# Shaping an antibody Fv against an NlpC/P60 domain-containing protein

The binder covered a patch of an NlpC/P60 domain-containing protein where short helices and neighbouring loops mixed small nonpolar side chains with aromatic and charged ones. All structures and binding effects described here were predicted by computation rather than measured.

Target sequence: MDSGRSPGDHARGAARQGAYAGGAEAEAGAGVREPGGGADRVTERLPAEFWATPYVGRRYPGSRSVAERPGLAEGANCQLFAYAVLAHFGLHVPAWRSSDLWADTERSVRVRTPEPLDLALFNRADDAWGAHVGVVAGEGLVLHLCAEVGRPAVWPPGAFAARERYRTLLGHKRLRAS

Starting Fv: VH: QVQLQHSGGGLEQPGGSLRISCAASGFDFDDTWMSWVRQAPGKGLQWVSTITPDGSFAHYADSVRGRFTVSRDTSKNMVYLQMNSLRVEDTALYYCVKQLAVFDFWGQGTLVTVSS VL: DIQMTQSPATLSVSPGETVTLSCRASQSIAFALAWYRHKAGQAPMILVSGASILESGAPARFSGSGYGTEFTLTITSLQSEDFAVYYCLQQFGLAFTFGQGTKVEVK

This is the structural model for those sequences.
Amino acid sequence: MDSGRSPGDHARGAARQGAYAGGAEAEAGAGVREPGGGADRVTERLPAEFWATPYVGRRYPGSRSVAERPGLAEGANCQLFAYAVLAHFGLHVPAWRSSDLWADTERSVRVRTPEPLDLALFNRADDAWGAHVGVVAGEGLVLHLCAEVGRPAVWPPGAFAARERYRTLLGHKRLRAS
Amino acid sequence: QVQLQHSGGGLEQPGGSLRISCAASGFDFDDTWMSWVRQAPGKGLQWVSTITPDGSFAHYADSVRGRFTVSRDTSKNMVYLQMNSLRVEDTALYYCVKQLAVFDFWGQGTLVTVSS
Amino acid sequence: DIQMTQSPATLSVSPGETVTLSCRASQSIAFALAWYRHKAGQAPMILVSGASILESGAPARFSGSGYGTEFTLTITSLQSEDFAVYYCLQQFGLAFTFGQGTKVEVK
Repeated sequence: MDSGRSPGDHARGAARQGAYAGGAEAEAGAGVREPGGGADRVTERLPAEFWATPYVGRRYPGSRSVAERPGLAEGANCQLFAYAVLAHFGLHVPAWRSSDLWADTERSVRVRTPEPLDLALFNRADDAWGAHVGVVAGEGLVLHLCAEVGRPAVWPPGAFAARERYRTLLGHKRLRAS
Repeated sequence: QVQLQHSGGGLEQPGGSLRISCAASGFDFDDTWMSWVRQAPGKGLQWVSTITPDGSFAHYADSVRGRFTVSRDTSKNMVYLQMNSLRVEDTALYYCVKQLAVFDFWGQGTLVTVSS
Repeated sequence: DIQMTQSPATLSVSPGETVTLSCRASQSIAFALAWYRHKAGQAPMILVSGASILESGAPARFSGSGYGTEFTLTITSLQSEDFAVYYCLQQFGLAFTFGQGTKVEVK
């Protein structure tokens, strides 16, 4: 069983099945998302300081460590990093754990066709508890920070699918314009 | 003060085995990625292997995968590289490296020589 | 694996000169690039991370730039300790790849 205390991608112990099965989704309006480049470059427009962020599992959104020392300078888990990326682009995500992010319908919507700055959720099974969170960078690529790598990485779907921890893509969440 | 103390280098024959070690102090070893980087005589730097803080993942350069095994012992603050099926091309100075986002502290290295 | 190609292979210069070293990746690595100085008989020293972030302890005369596949390191007013071999390192993938190095030597 994954720990309920740390919702990041690094939960111990603990899930199952191969294939992704999403729920029904509605397309959200674009809001402040990508103003029109084709191969929009979340990674090109992300300041170099983000790329120096080390993985620190205890630094998740809402944790004491983050409350005491905000920002990425002391490191981040997958969620803190993903939400900081969105914040840089003007999209503000509450200090949600992965299951709260997935369940929310007021400030976000599940989408079938991902776009840059959508949040992608991965787990070993179709279970949002403890799911890994990354940021869609475009063309199927996901920018994320995980314990295996220890630093920000951009992975294609096959890299996630090749790992038991991430083999189930739960789906994508788009923040509503507020 | 960060220290990385090497041991275990030496001379071996092709096909032989050798284990090299690195003792770490002066930082939170349990929260730190550790890497091995080598430099063959007259050549550039080559990454060999990385191990995660809890030891749950290890990654290897293609040239050593299947022959080398990186491991760590948290109780002793030690990192090991077990080198099996050694080849002449494995001759190099092997650095133990403390890693967070970058390779930010390097030991002095230990020499491994593989020759018949 | 991502290949990193450095140029030039060797650079002969005098102290006080400004030099620029180049590094090219075989595919985009975004900003995930570091520069190291390696003096003979010493361990390598990190100079720049994230393509452009000067690391603590690195002299201010070093600066890096680049994104994607093309990166440079500039050394202004080259000092005696700067005659060394310089390596770029890609940090984008699980496998780290160094360039083959640029030797900066006294003219």

Binder residues are marked HC (heavy chain) or LC (light chain), and unmarked residues are the target's. Numbering is sequential along each chain. Each round was built on and compared with the parent sequence, the best design up to that point.

## Round 1: LC I53K

LC Ile53, in CDR-L2, lay against Ala48 and Glu49. LC I53K was predicted to render the binder less potent at binding the target. The lysine only grazed Ala52, suggesting that nonpolar packing was lost without a compensating salt bridge.

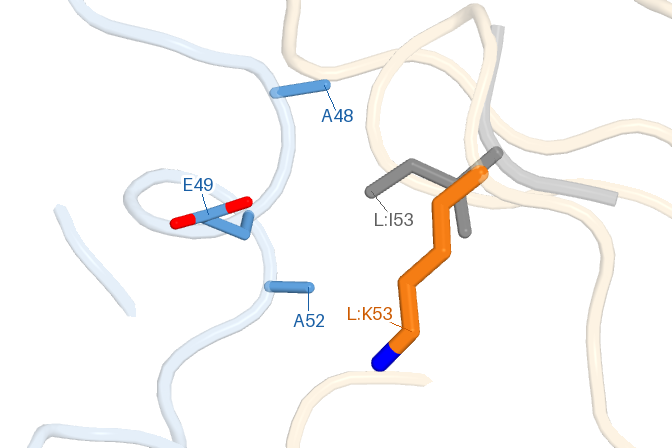
LC I53K beside Ala48, Glu49 and Ala52, with the old side chain gray, the new one orange and target residues blue. These views use one predicted model apiece and draw its polar contacts as dashes; the text follows the consensus of the predictions, so the two can differ.

## Round 2: HC S56N and LC G50D

HC Ser56 (CDR-H2) brushed Arg12, and LC Gly50 (CDR-L2) brushed Ala48. Put simply, the pair made the modelled binder stick far less tightly. No reliable complex emerged. Aspartate may have crowded an already acidic helix, although neither mutation was tested alone.

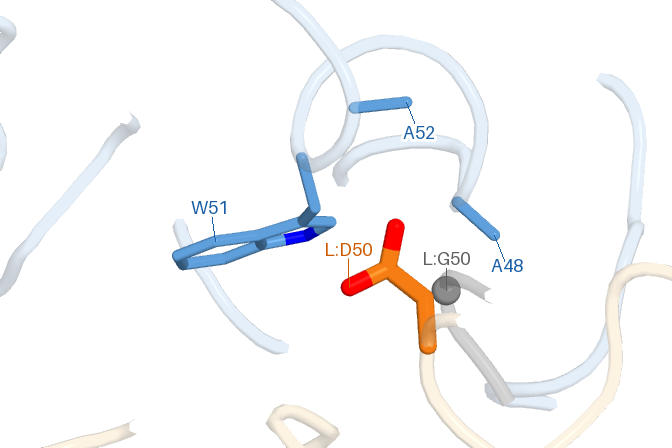
LC G50D with Ala48, Trp51 and Ala52.

## Round 3: HC D54L and HC L100Q

HC Asp54 (CDR-H2) formed a salt bridge with Arg12, while HC Leu100 (CDR-H3) rested on Pro54. The computed expectation was that these mutations weakened binding. Neither replacement held a lasting contact, so the lost charge pair, the lost nonpolar packing or both could have been responsible.

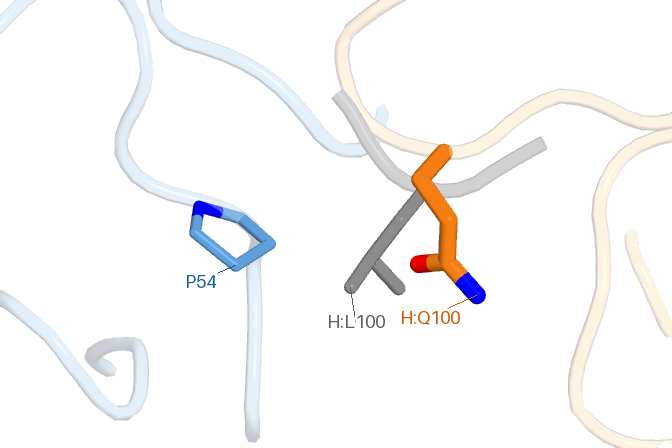
HC L100Q with Pro54.

## Round 4: LC F92G

LC Phe92, in CDR-L3, leaned against Val154. LC F92G rendered the binder far less potent in the prediction. No dependable binding arrangement was found. Glycine removed a large hydrophobic surface and probably loosened the loop as well.

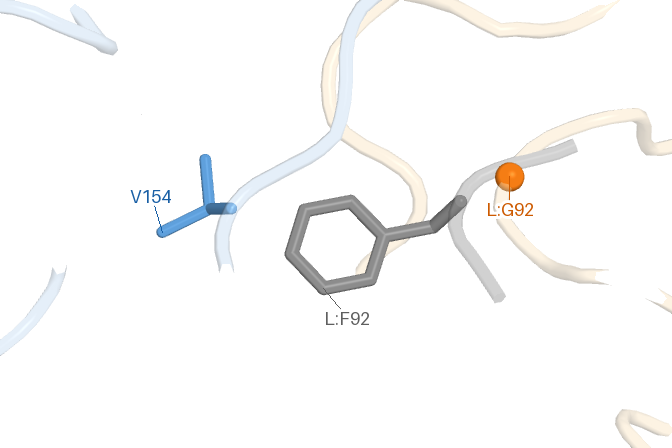
LC F92G with Val154.

## Round 5: HC D54H and HC Q99E

HC Asp54 paired with Arg12, and HC Gln99 (CDR-H3) lightly touched Val149 and Arg151. Together the mutations were predicted to make the binder stick much less tightly. The complex could not be modelled with confidence. Losing the salt bridge or burying a new carboxylate might explain this.

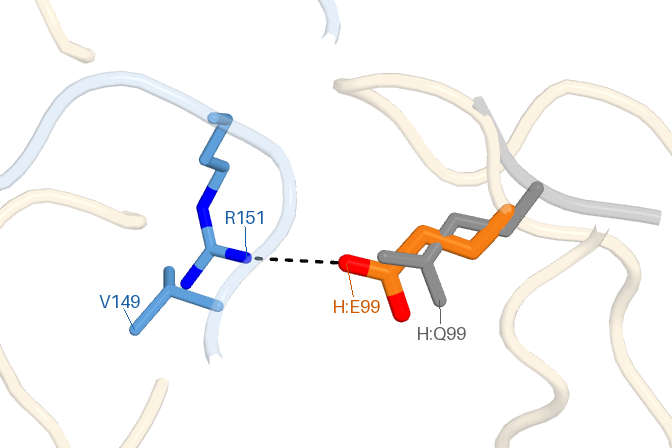
HC Q99E with Val149 and Arg151.

## Round 6: LC L94Y

LC Leu94, in CDR-L3, lay against Val149. The calculations suggested that LC L94Y greatly weakened binding. Tyrosine reached Trp155 and Arg163 and made a backbone hydrogen bond to Arg151, but the binder moved and framework residue LC Tyr67 lost Thr43. The ring was probably too bulky for the original fit.

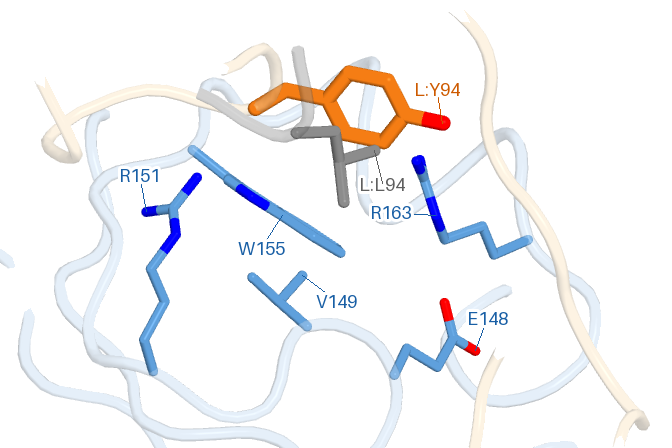
LC L94Y with Val149, Arg151, Trp155 and Arg163.

## Round 7: HC H59K and LC G50L

HC His59 (CDR-H2) touched and hydrogen-bonded to Glu148, while LC Gly50 skimmed Ala48. The mutations were predicted to render the binder far less potent. No trustworthy complex resulted, despite lysine's charge complementing Glu148. Leucine may have lacked room, or histidine's geometry may have mattered.

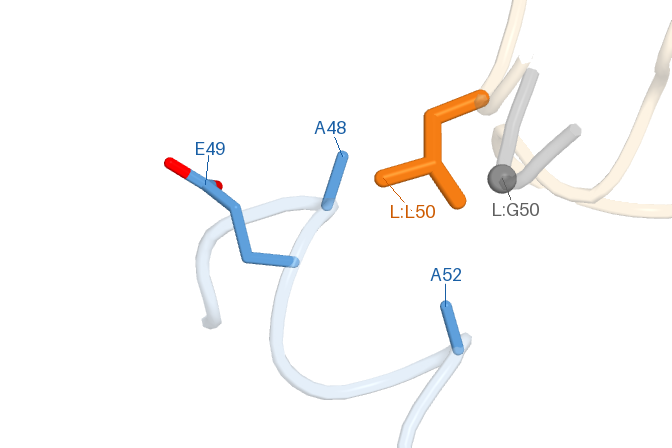
LC G50L with Ala48, Glu49 and Ala52.

## Round 8: HC S56G, HC F57I, LC F31L and LC F96Y

HC Ser56 grazed Arg12, HC Phe57 (CDR-H2) covered Glu148, LC Phe31 (CDR-L1) met Ala48 and Trp51, and LC Phe96 (CDR-L3) lay along Arg151. Put simply, the modelled variant stuck about as tightly as before, and the parent sequence was retained. Isoleucine and leucine preserved the packing, and tyrosine added a hydrogen bond to Arg151, while LC Tyr67 lost its bond to Thr43. Gains and losses may have cancelled.

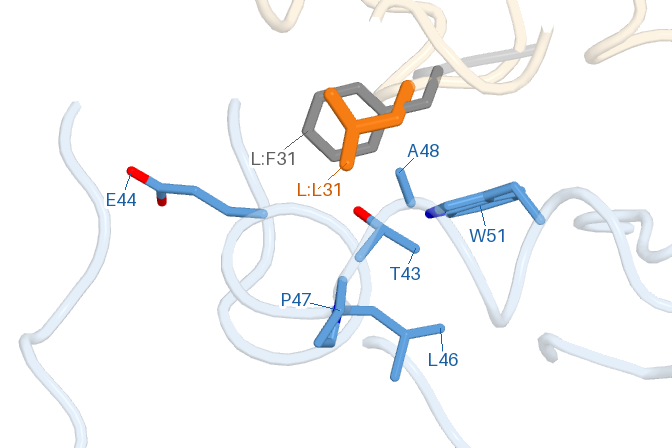
LC F31L with Pro47, Ala48 and Trp51.

## Round 9: LC F96V

LC Phe96 again started against Arg151. The prediction was that LC F96V strengthened binding, and it entered the parent sequence. Valine scarcely reached Arg151, but HC His59 now lay against Val149 and HC Gln99 hydrogen-bonded to that residue's backbone, while LC Tyr67 lost Thr43. The smaller side chain perhaps let this target loop settle closer to the heavy chain.

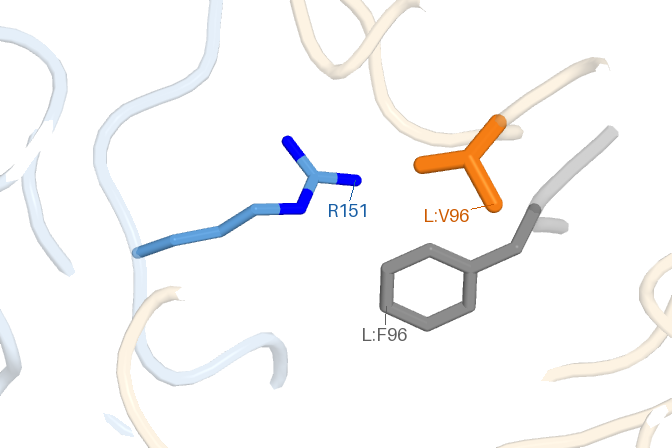
LC F96V with Arg151.

## Round 10: HC Q99V, HC A101D, LC F31V and LC G93M

HC Gln99 bonded to the Val149 backbone, and HC Ala101 (CDR-H3) met Ala52 and Pro54. LC Phe31 spanned Leu46, Pro47, Ala48 and Trp51, and the backbone of LC Gly93 (CDR-L3) bonded to Arg151. The set rendered the binder far less potent, as computed. No convincing complex formed. A charge facing nonpolar residues and bulk replacing glycine were both plausible causes.

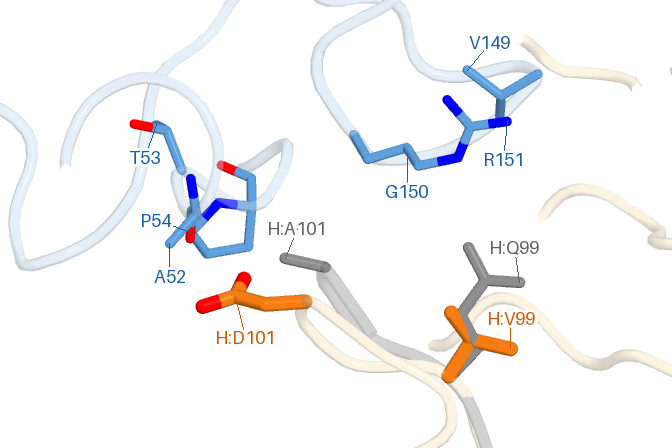
HC A101D and HC Q99V laid onto the parent's pose, with Ala52, Pro54, Val149 and Arg151.

## Round 11: HC T52S and LC F31G

HC Thr52 (CDR-H2) rested on Glu148, and LC Phe31 covered Leu46, Pro47, Ala48 and Trp51. Put simply, the mutations made the binder stick more tightly in the model, and both were carried forward. Each new residue made only glancing contact. However, HC Trp33 gained a hydrogen bond to the Glu148 backbone, and LC Tyr67 returned to Thr43 while releasing the Glu44 backbone. Less bulk may have allowed better seating.

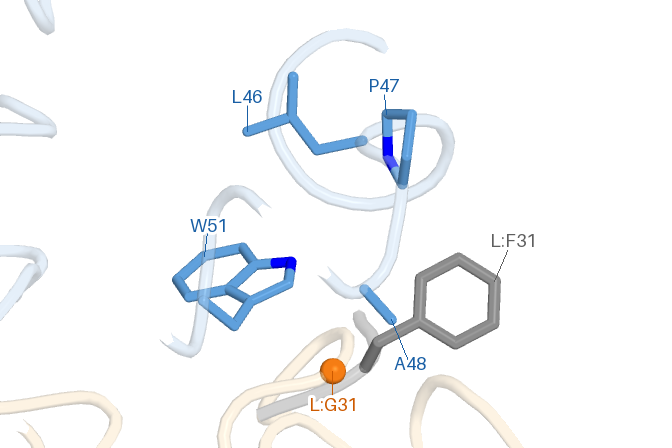
LC F31G with Leu46, Pro47, Ala48 and Trp51.

## Round 12: HC F57Y and LC G93S

HC Phe57 lay against Ala147 and Glu148, and LC Gly93 bonded through its backbone to Arg151. The computed expectation was that the pair greatly weakened binding. Tyrosine kept Glu148 and serine kept the backbone bond, but the binder was displaced and HC Trp33 lost its hydrogen bonds. Either small addition could have disturbed a close fit.

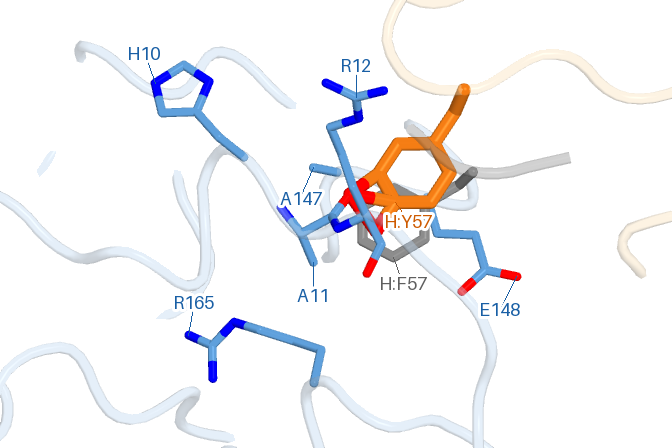
HC F57Y with Arg12, Ala147 and Glu148.

## Round 13: HC W33F

HC Trp33, in CDR-H1, contacted Tyr55, Ala147, Val149 and Gly150 and hydrogen-bonded to the backbone of Ala147 and Glu148. HC W33F was predicted to render the binder neither appreciably more nor less potent, and it was not adopted here. Phenylalanine kept the packing without the hydrogen bonds, implying that aromatic surface mattered more.

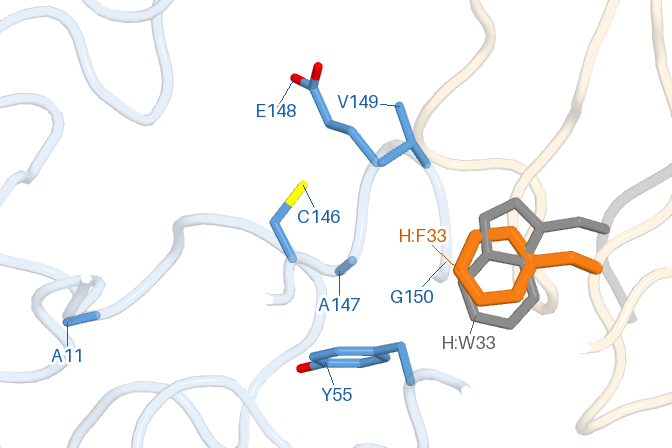
HC W33F with Tyr55, Ala147, Glu148, Val149 and Gly150.

## Round 14: HC S52T

HC Ser52 skimmed Ala147 and Glu148. Restoring threonine left the modelled binder sticking much as before, so serine stayed. Threonine regained the packing against Glu148 to no evident benefit, pointing to LC F31G as the main source of the gain in round 11.

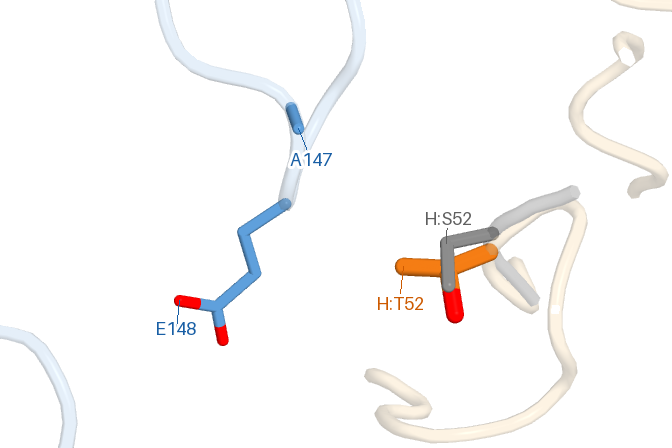
HC S52T with Ala147 and Glu148.

## Round 15: HC D31Y, LC G50T, LC G93L and LC V96I

All the original contacts of HC Asp31 (CDR-H1, with Arg12), LC Gly50 (Ala48 and Trp51) and LC Val96 (Arg151) were slight, while LC Gly93 bonded to Arg151 through its backbone. The calculations suggested that these mutations greatly weakened binding. No reliable complex was obtained. Every replacement was larger, making crowding a reasonable explanation.

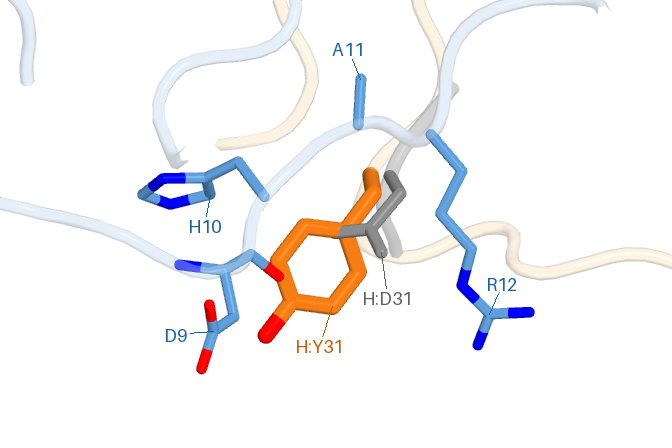
HC D31Y laid onto the parent's pose, with His10, Ala11 and Arg12.

## Round 16: HC W33F, HC Q99N, LC I53K and LC Q91L

HC Trp33 contacted Tyr55 and the loop from Ala147 to Gly150, and HC Gln99 bonded to the Val149 backbone. LC Ile53 met Ala48, while LC Gln91 (CDR-L3) lay against Arg151 and bonded to it through its backbone. The combination was predicted to render the binder more potent, and all its mutations were kept.

The binder repositioned, with phenylalanine against Glu148, Val149 and Gly150, lysine against Glu49, and asparagine making no persistent contact. Leucine preserved the Arg151 interactions. HC Leu100 regained Pro54, and LC Tyr67 hydrogen-bonded to Thr43 and the Glu44 backbone. No single mutation could be credited, but LC I53K, unfavorable alone in round 1, appeared to depend on context.

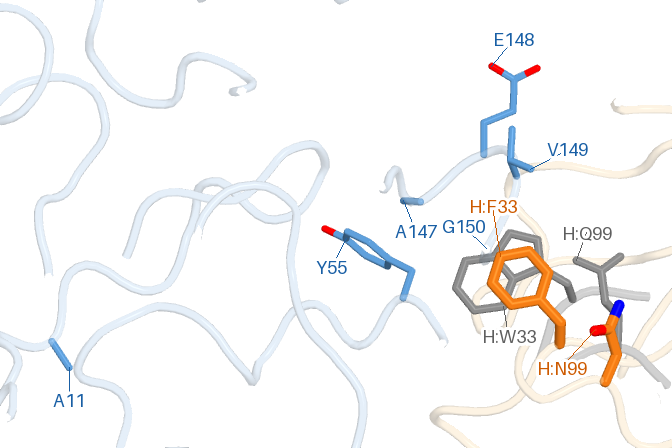
HC W33F and HC Q99N with Tyr55, Glu148, Val149 and Gly150.

## What the predictions favor

The best design came from round 16, with a confidently modelled interface and far stronger predicted binding than the start. It carried HC W33F, T52S and Q99N, and LC F31G, I53K, Q91L and F96V.

Final Fv: VH: QVQLQHSGGGLEQPGGSLRISCAASGFDFDDTFMSWVRQAPGKGLQWVSTISPDGSFAHYADSVRGRFTVSRDTSKNMVYLQMNSLRVEDTALYYCVKNLAVFDFWGQGTLVTVSS VL: DIQMTQSPATLSVSPGETVTLSCRASQSIAGALAWYRHKAGQAPMILVSGASKLESGAPARFSGSGYGTEFTLTITSLQSEDFAVYYCLQLFGLAVTFGQGTKVEVK

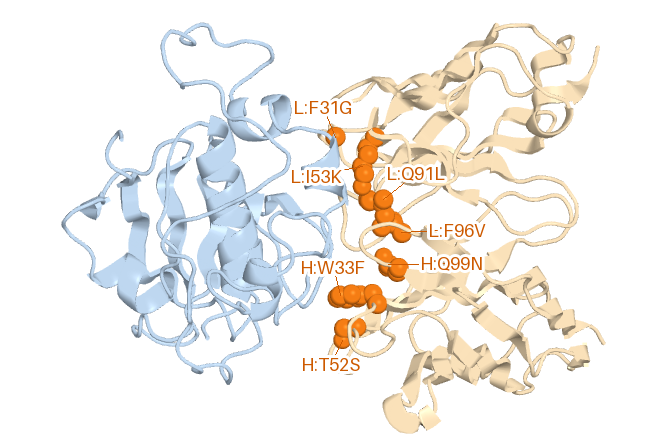
The final complex, with the target pale blue, the binder pale orange and side chains that differ from the start as orange spheres.

The predictions favored close, largely nonpolar packing around the target's Ala147 to Arg151 loop and neighbouring strand: an aromatic ring at HC 33, a hydrophobic residue at HC 57, histidine at HC 59, leucine at LC 94 and phenylalanine at LC 92 against Val154. Arg151 was held by the backbone of LC 91 and 93. Elsewhere, HC Leu100 and HC Ala101 covered Pro54, LC Ala30 met Trp51, LC Tyr67 engaged Thr43 and Glu44, and HC Asp28 and HC Asp31 formed salt bridges with Arg58.

Small side chains were favored at LC 31 and 96, while removing the ring at LC 92 or adding one at LC 94 was strongly disfavored. Replacing LC Gly50, LC Gly93 or HC Asp54, or placing acids in CDR-H3, also appeared best avoided, although those mutations were only tried in combination.